Substitutions in an antibody Fv designed against bacterial endoribonuclease YbeY

Target sequence: MGSRSRGNQIAVASAGVRVPLGAKLLRQIVEAVLEKERKSGAMVNLTFLSAGRMRSLHRRAFGRSSLTDVIAFSLAHGGTVVGDIYICPQVARKNAKELGVRFREEIVRLVVHGTLHVLGYDHPEGEARQRSPMWLRQERYVRSLAS

Starting Fv: VH: EVQLQQSGAELVKPGASVKLSCTASGFFLADYFIHWVKQRPEQGLEWIGRIDGEDGETKYDPKFQGKATITADTSSNTAYLQLSSLTSEDTAVYYCARDRTFDYWGQGTTLTVSS VL: DIVLTQSQKFMSTSVGDRVSVTCKASQNVYFYLAWYQQKPGQSPKALIYSAALRESGVPDRFTGSGSGTDFTLTISNVQSEDLAEYFCQQYRTVLTTFGGGTKLEIK

Modelled complex:
Amino acid sequence: MGSRSRGNQIAVASAGVRVPLGAKLLRQIVEAVLEKERKSGAMVNLTFLSAGRMRSLHRRAFGRSSLTDVIAFSLAHGGTVVGDIYICPQVARKNAKELGVRFREEIVRLVVHGTLHVLGYDHPEGEARQRSPMWLRQERYVRSLAS
Amino acid sequence: EVQLQQSGAELVKPGASVKLSCTASGFFLADYFIHWVKQRPEQGLEWIGRIDGEDGETKYDPKFQGKATITADTSSNTAYLQLSSLTSEDTAVYYCARDRTFDYWGQGTTLTVSS
Amino acid sequence: DIVLTQSQKFMSTSVGDRVSVTCKASQNVYFYLAWYQQKPGQSPKALIYSAALRESGVPDRFTGSGSGTDFTLTISNVQSEDLAEYFCQQYRTVLTTFGGGTKLEIK
């Protein structure tokens, strides 16, 4: 099964950071979410960044100096799914330890989270995030894809 | 296919130590967290602690600090719970379980502490 | 410590009925709430994770709901094999805790 079985194009890149999953598996995860969400013809870029580069991106994109785990941009026009997902593995590792979960599971969670954002799902900031329909959708995917 | 097989029942005297085992099949212990849970007759479940199969890092409920020691041997795919300075309050069934949502449980090991 | 309270220690019902088991958390646990079934003489079995998501192989008649501090496990069309004790578990932090359990009896 390739990443283009529904005409989706998924590119994966890392910028000198260690990721606990290979590019093929990462593409398969994004493809699985897109397929279950009934999307085809999507173009998704998934990029893993160092803490410094993520902080810089967060500042350039949102004017915030804090480090974050994932930034996703939905760039869609006319019903075509186009988006960019940026993930910081350093923050993901910290999250995983705090949550008592596998580093690779937390990476899967952030990839799923970013993909759902590219698809137009959203959530409230802060504590209300874990009460949103997006959160439950995310956790269902994580259960099936991280195992 | 996924199974957690625990060691057999133990009868021990107060003041002794015991080491209970939990062997995984159908998955590699190094890829998961293993938790230990205590259940006394007619009482609820008490979380003891867990071990990260990847690097051996442990966390314990404060009530079990100094009482319980959790270890793992990835070469034998086995996690262990050692209980020290046993008293009658340690008489219970002990379970191992996989990951924070306890998706698989062992069959339990009955520990009886009696003089 | 996050305390989980299952206020009903025993509940009695009949085959075909609908029954609800409640669980209250002393602090906000968001959706980090799981439910377990323990039949007599058996180890616990996972039913629900993330408050509302069924584990694989769990019948549709088991439904989890709630978030934050108030949670419910609902069993619709109760079957005789549902005779068990039901426990909630919070896993918001690594220091996970369990409710005291609710024993469901089938008349």

The site comprises two largely helical stretches of YbeY. In the starting model, the heavy chain meets K97 and the loop from G100 to R102, while the light chain lies along E127 to R143, including the hydrophobic W135 and L136. Both chains reach R143. Antibody residues carry the prefix H: (heavy) or L: (light), and unprefixed residues belong to the target. Numbering is sequential along each chain, rather than by an antibody scheme. All structures are modeled, and every binding effect is a prediction, not a measurement. Each mutant is compared with the parent sequence, the best design up to that point.

(1) L:N28D + L:S50Y. L:N28 in CDR-L1 grazes E127 and R131, and L:S50 in CDR-L2 grazes L136 and E139. Predicted binding is greatly reduced, and the mutant has no reliable pose. The tyrosine may be too bulky, or the aspartate repelled by E127. The starting design remains the parent sequence.

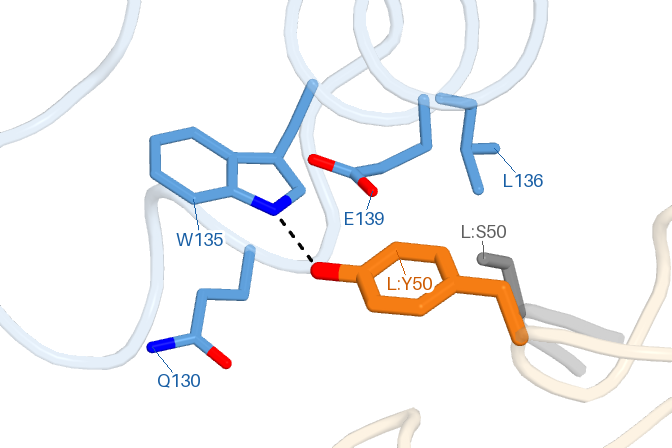
L:S50Y near Q130, W135, L136 and E139, with the old side chain gray, the new one orange and target residues blue. These views use one predicted model apiece and draw its polar contacts as dashes; some don't hold up in repeat predictions, and the text doesn't count them.

(2) H:D31S + L:Y30M. H:D31 in CDR-H1 makes a backbone hydrogen bond to R102. L:Y30 in CDR-L1 hydrogen-bonds to E127 and rests against E127 and Q130. Predicted binding is essentially unchanged. The serine only brushes R102, the methionine keeps the Q130 contact, and L:N28 takes up a hydrogen bond to E127, perhaps compensating. Neither substitution is kept.

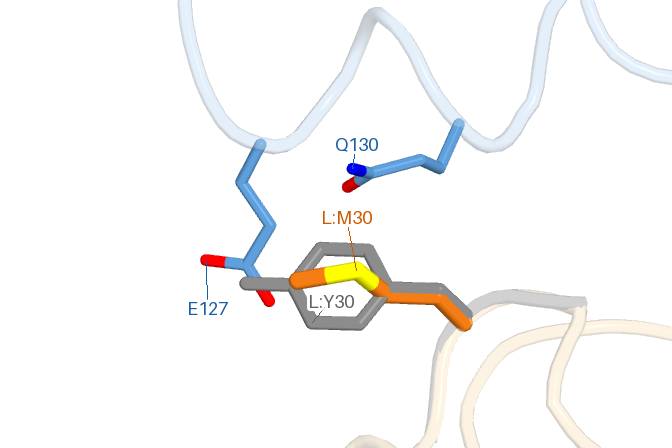
L:Y30M with E127 and Q130.

(3) H:R100D + L:L53T. H:R100 in CDR-H3 hydrogen-bonds to the L99 backbone and lies against V101, close to the like-charged R109. L:L53 in CDR-L2 contacts E139 and R140. The pair sharply reduces predicted binding and is discarded. No dependable pose emerges. Both replacements are shorter, so lost packing may outweigh any relief of charge repulsion.

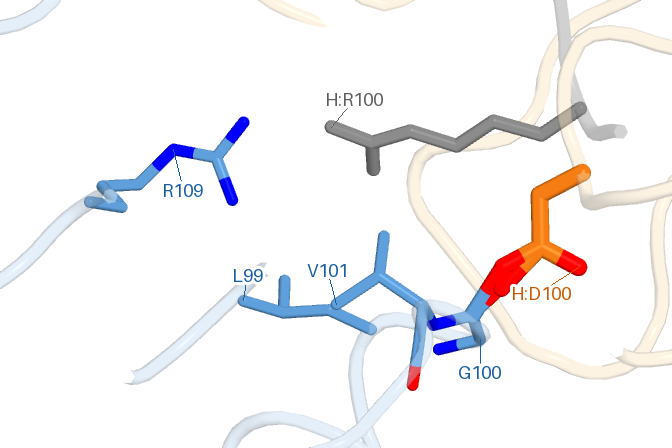
H:R100D with L99, G100, V101 and R109.

(4) H:A30G + H:D55I. H:A30 in CDR-H1 is in marginal contact with R102, and H:D55 in CDR-H2 forms a salt bridge with K97. Predicted binding is strongly reduced, so the parent sequence stands. The placement of the Fv becomes uncertain. Isoleucine cannot pair with the lysine's charge, and glycine may also loosen CDR-H1.

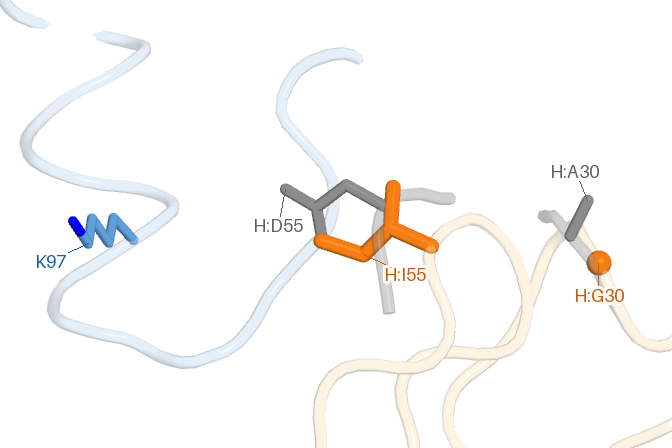
H:A30G + H:D55I with K97.

(5) H:R50L + L:N28G. H:R50 in CDR-H2 skims G100, and L:N28 skims E127 and R131. Predicted binding is improved, and this mutant becomes the parent sequence. Neither new residue touches the target consistently, and H:R100 loses its hydrogen bond to L99, so the contacts do not explain the gain. Removing a positive charge near a lysine- and arginine-rich surface is one possible cause.

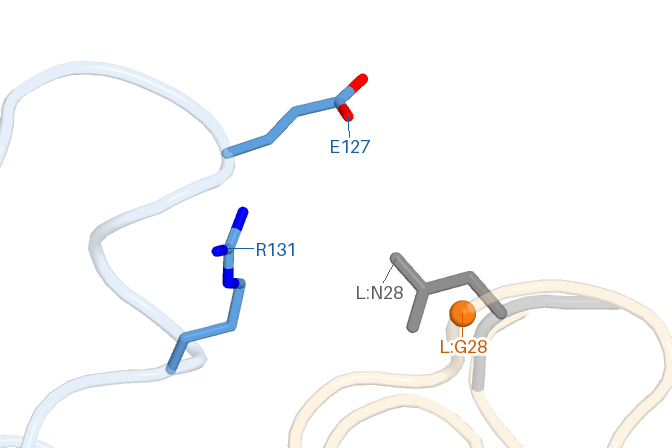
L:N28G with E127 and R131.

(6) H:D31A + L:F31Y. H:D31 now makes only slight contact with R102, while L:F31 in CDR-L1 nestles against Q130, R131, W135 and L136. Together the substitutions improve predicted binding, and both are carried forward. The alanine stays peripheral, and the tyrosine retains the phenylalanine's partners. Its hydroxyl may suit the polar rim of this hydrophobic patch, but the gain cannot be assigned to either substitution alone.

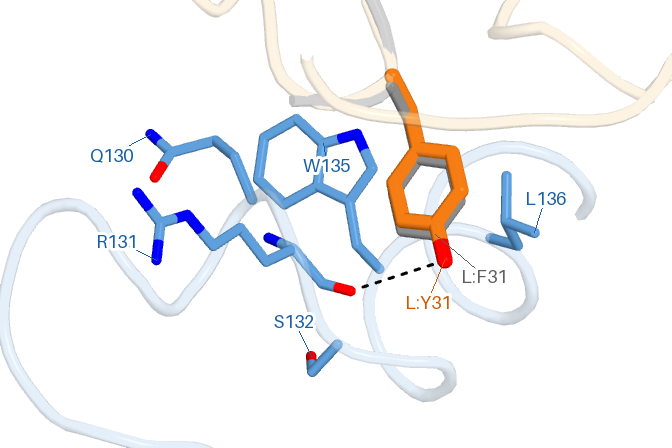
L:F31Y with Q130, R131, S132, W135 and L136.

(7) H:D55F + L:L53K. H:D55 pairs with K97, and L:L53 now lies across L136, E139 and R140. Predicted binding is greatly reduced, with no credible pose, and the mutant is set aside. As in mutant 4, a hydrophobic residue replaces a charge partner of K97. The lysine also brings positive charge toward R140, and either change could be responsible.

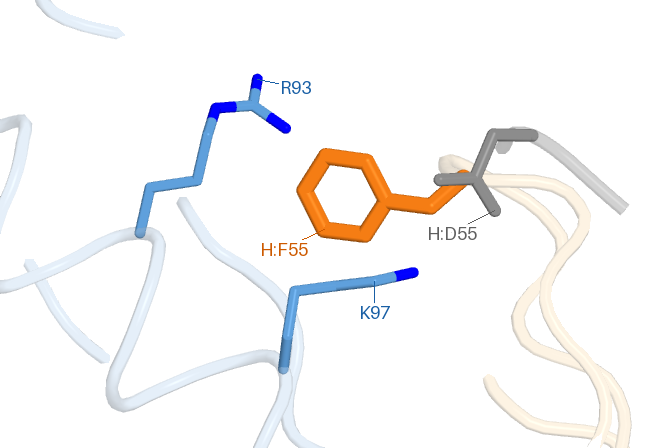
H:D55F, laid onto the parent sequence's pose, with R93 and K97.

(8) H:A31T + L:Y49F. H:A31 grazes R102, and the framework residue L:Y49 rests against R143. The result is no appreciable change in predicted binding, and the parent sequence is retained. Both contacts persist. The L:Y49 hydroxyl thus appears dispensable, and heavy-chain position 31 seems to accept various small side chains.

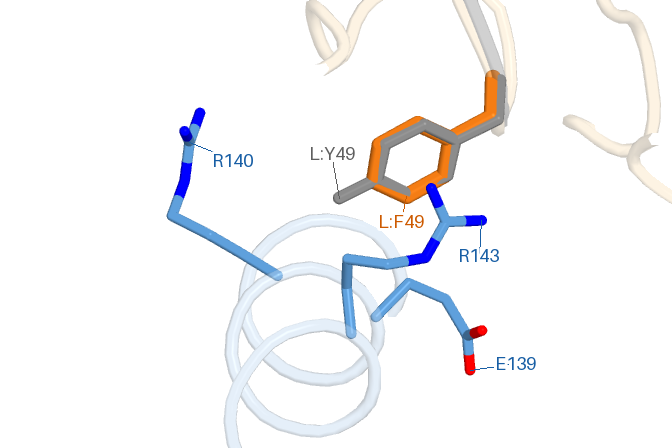
L:Y49F with E139, R140 and R143.

(9) H:T101H + L:S50I. H:T101 in CDR-H3 hydrogen-bonds to R143, and L:S50 lightly contacts L136 and E139. This mutant shows greatly reduced predicted binding and is dropped. Its pose is unresolved. Histidine may not reproduce the threonine's hydrogen bond. Alternatively, light-chain position 50 may have little room, which would also fit mutant 1.

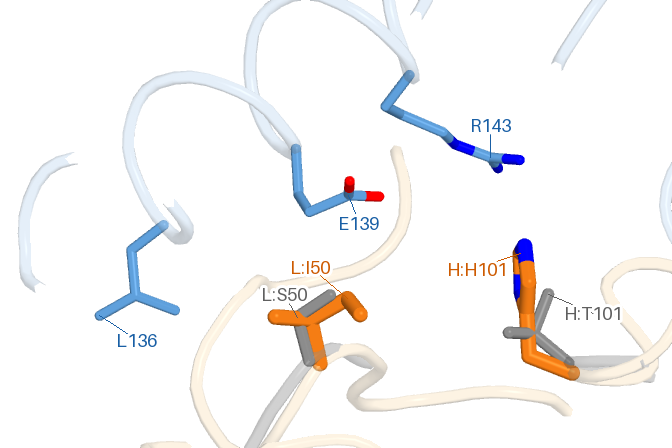
L:S50I + H:T101H with L136, E139 and R143.

(10) H:R100E + L:Y31E. H:R100 contacts V101 near R109, and L:Y31 covers Q130, R131, W135 and L136. Predicted binding is severely reduced, and neither glutamate is kept. The model finds no trustworthy pose. Despite the nearby target arginines, carboxylates are probably poor replacements for side chains that cover hydrophobic surface.

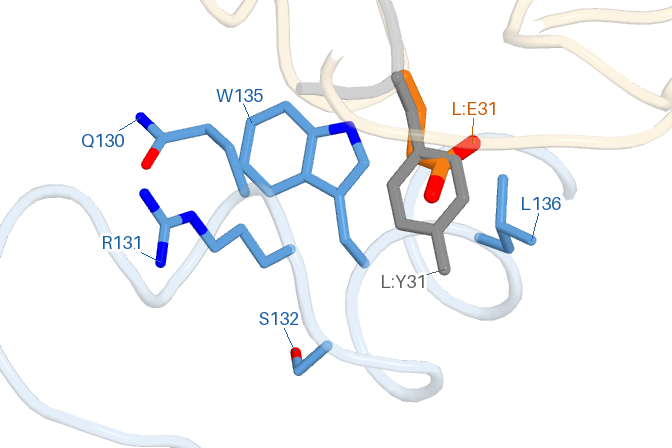
L:Y31E, laid onto the parent sequence's pose, with Q130, R131, S132, W135 and L136.

(11) H:Y32W. H:Y32 in CDR-H1 lies against R102. This single substitution improves predicted binding and enters the parent sequence. The tryptophan keeps the contact, and the neighboring H:F33 regains the packing on R102 seen in the starting model. The larger ring plausibly offers the arginine more surface for packing and cation–π interaction.

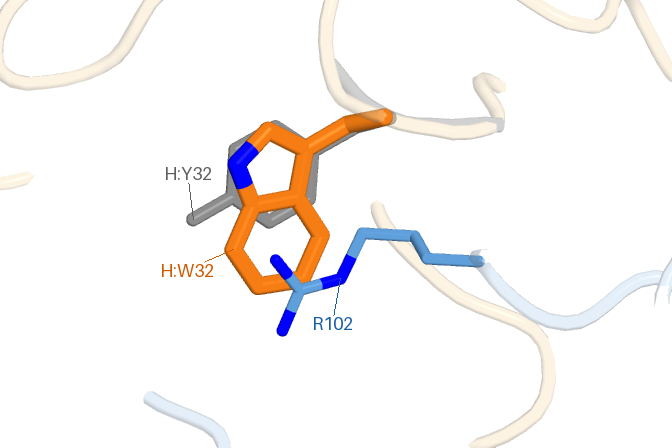
H:Y32W with R102.

(12) H:D99L. H:D99 in CDR-H3 sits close to the like-charged E105. Predicted binding is greatly reduced, and the aspartate is retained. The leucine makes no lasting target contact, and H:F33 loses its packing on R102. The aspartate may support the shape of the binding loops, or complement the site's overall positive charge, enough to outweigh local repulsion.

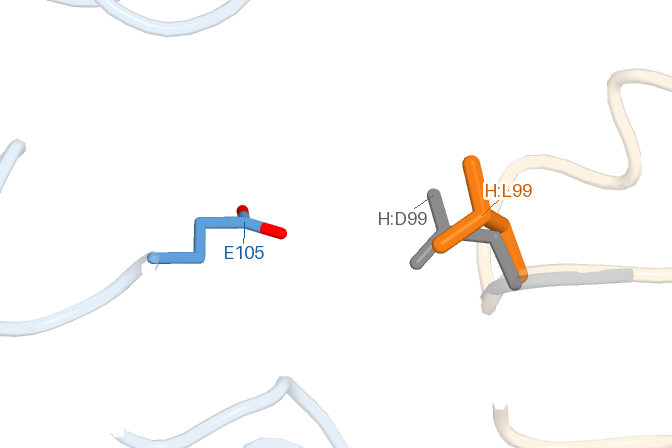
H:D99L with E105.

(13) H:D52I + L:L53G. H:D52 in CDR-H2 forms a salt bridge with K97, and L:L53 contacts L136, E139 and R140. A large reduction in predicted binding follows, leaving the parent sequence in place. Neither replacement engages the target steadily, and L:Y32 loses contact with Q130, although H:R100 recovers its hydrogen bond to L99. Losing a charge pair and a packing side chain together probably accounts for the drop.

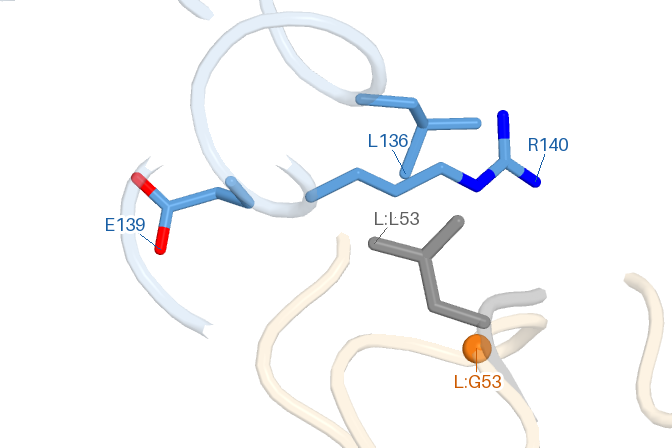
L:L53G with L136, E139 and R140.

(14) H:D52E. The original aspartate pairs with K97. Predicted binding is about the same, and the substitution is not adopted. Glutamate preserves the salt bridge, though L:L53 loses contact with L136. The flexible lysine can apparently meet a carboxylate at either length.

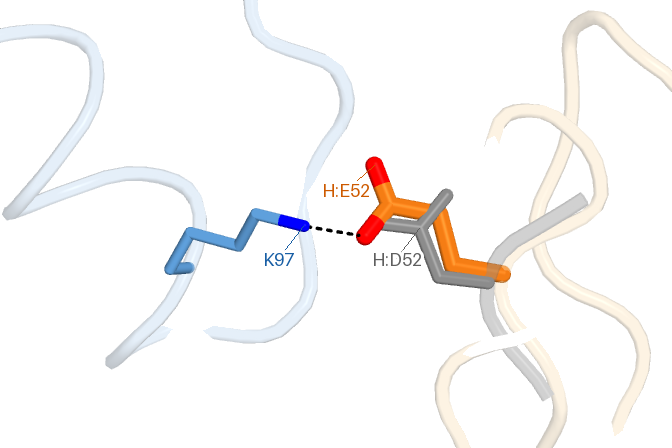
H:D52E with K97.

(15) H:D52L + L:Y31L. H:D52 pairs with K97, while L:Y31 rests on Q130, R131, W135 and L136. Predicted binding is reduced, and the mutant is not kept. L:L31 retains the tyrosine's partners, but H:L52 has no stable target contact. The H:D55 salt bridge to K97 and the L:Y32 contact with Q130 also disappear. Weaker charge pairing at K97 is a likely cause, though the lost ring may contribute.

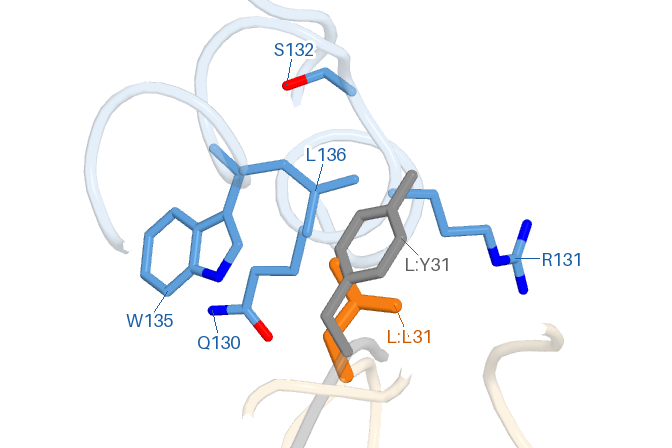
L:Y31L with Q130, R131, S132, W135 and L136.

(16) H:D52N + L:Y49K. H:D52 is salt-bridged to K97, and L:Y49 lies against R143. These substitutions reduce predicted binding and are not retained. Asparagine, similar in shape but neutral, no longer holds K97. The lysine still touches R143, but that arginine loses its hydrogen bond to H:T101 and its salt bridge to L:E55, gaining a backbone hydrogen bond with L:R54. The added positive charge may displace it.

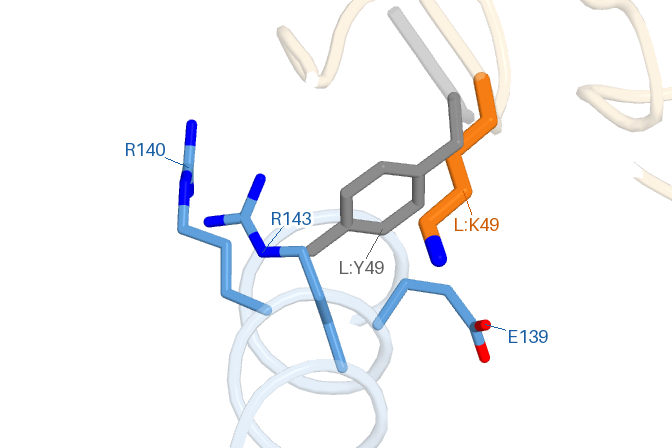
L:Y49K with E139, R140 and R143.

The best design overall is mutant 11, which carries H:D31A + H:Y32W + H:R50L + L:N28G + L:F31Y. Its predicted binding is greatly improved over the starting Fv, and its interface is modeled with confidence.

Final Fv: VH: EVQLQQSGAELVKPGASVKLSCTASGFFLAAWFIHWVKQRPEQGLEWIGLIDGEDGETKYDPKFQGKATITADTSSNTAYLQLSSLTSEDTAVYYCARDRTFDYWGQGTTLTVSS VL: DIVLTQSQKFMSTSVGDRVSVTCKASQGVYYYLAWYQQKPGQSPKALIYSAALRESGVPDRFTGSGSGTDFTLTISNVQSEDLAEYFCQQYRTVLTTFGGGTKLEIK

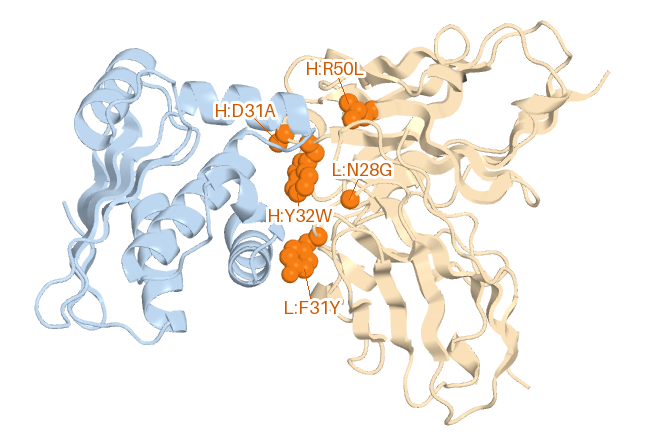
The final complex, with YbeY pale blue, the Fv pale orange and side chains that differ from the start as orange spheres.

The predictions favor an acidic CDR-H2 facing the target's basic residues, with H:D52, H:D55 and H:E57 at K97 and H:E54 at R93. Either aspartate or glutamate serves at heavy-chain position 52. They also favor aromatic rings at H:W32 and H:F33 against R102 and its loop, and at L:Y31 and L:Y32 over Q130 and W135. L:L53 supplies hydrophobic packing across L136, E139 and R140. R143 is best met by a ring at light-chain position 49, a hydrogen bond from H:T101 and the charge of L:E55. Heavy-chain position 31 and light-chain position 30 appear more permissive.

The predictions disfavor neutralizing the partners of K97, enlarging L:S50, shortening L:L53, placing lysine beside R140 or R143, and putting acids at H:R100 or L:Y31, although all this evidence comes from paired substitutions. A nearby like charge is not sufficient reason to replace a residue: H:D99 and H:R100 both remain in the best predicted design.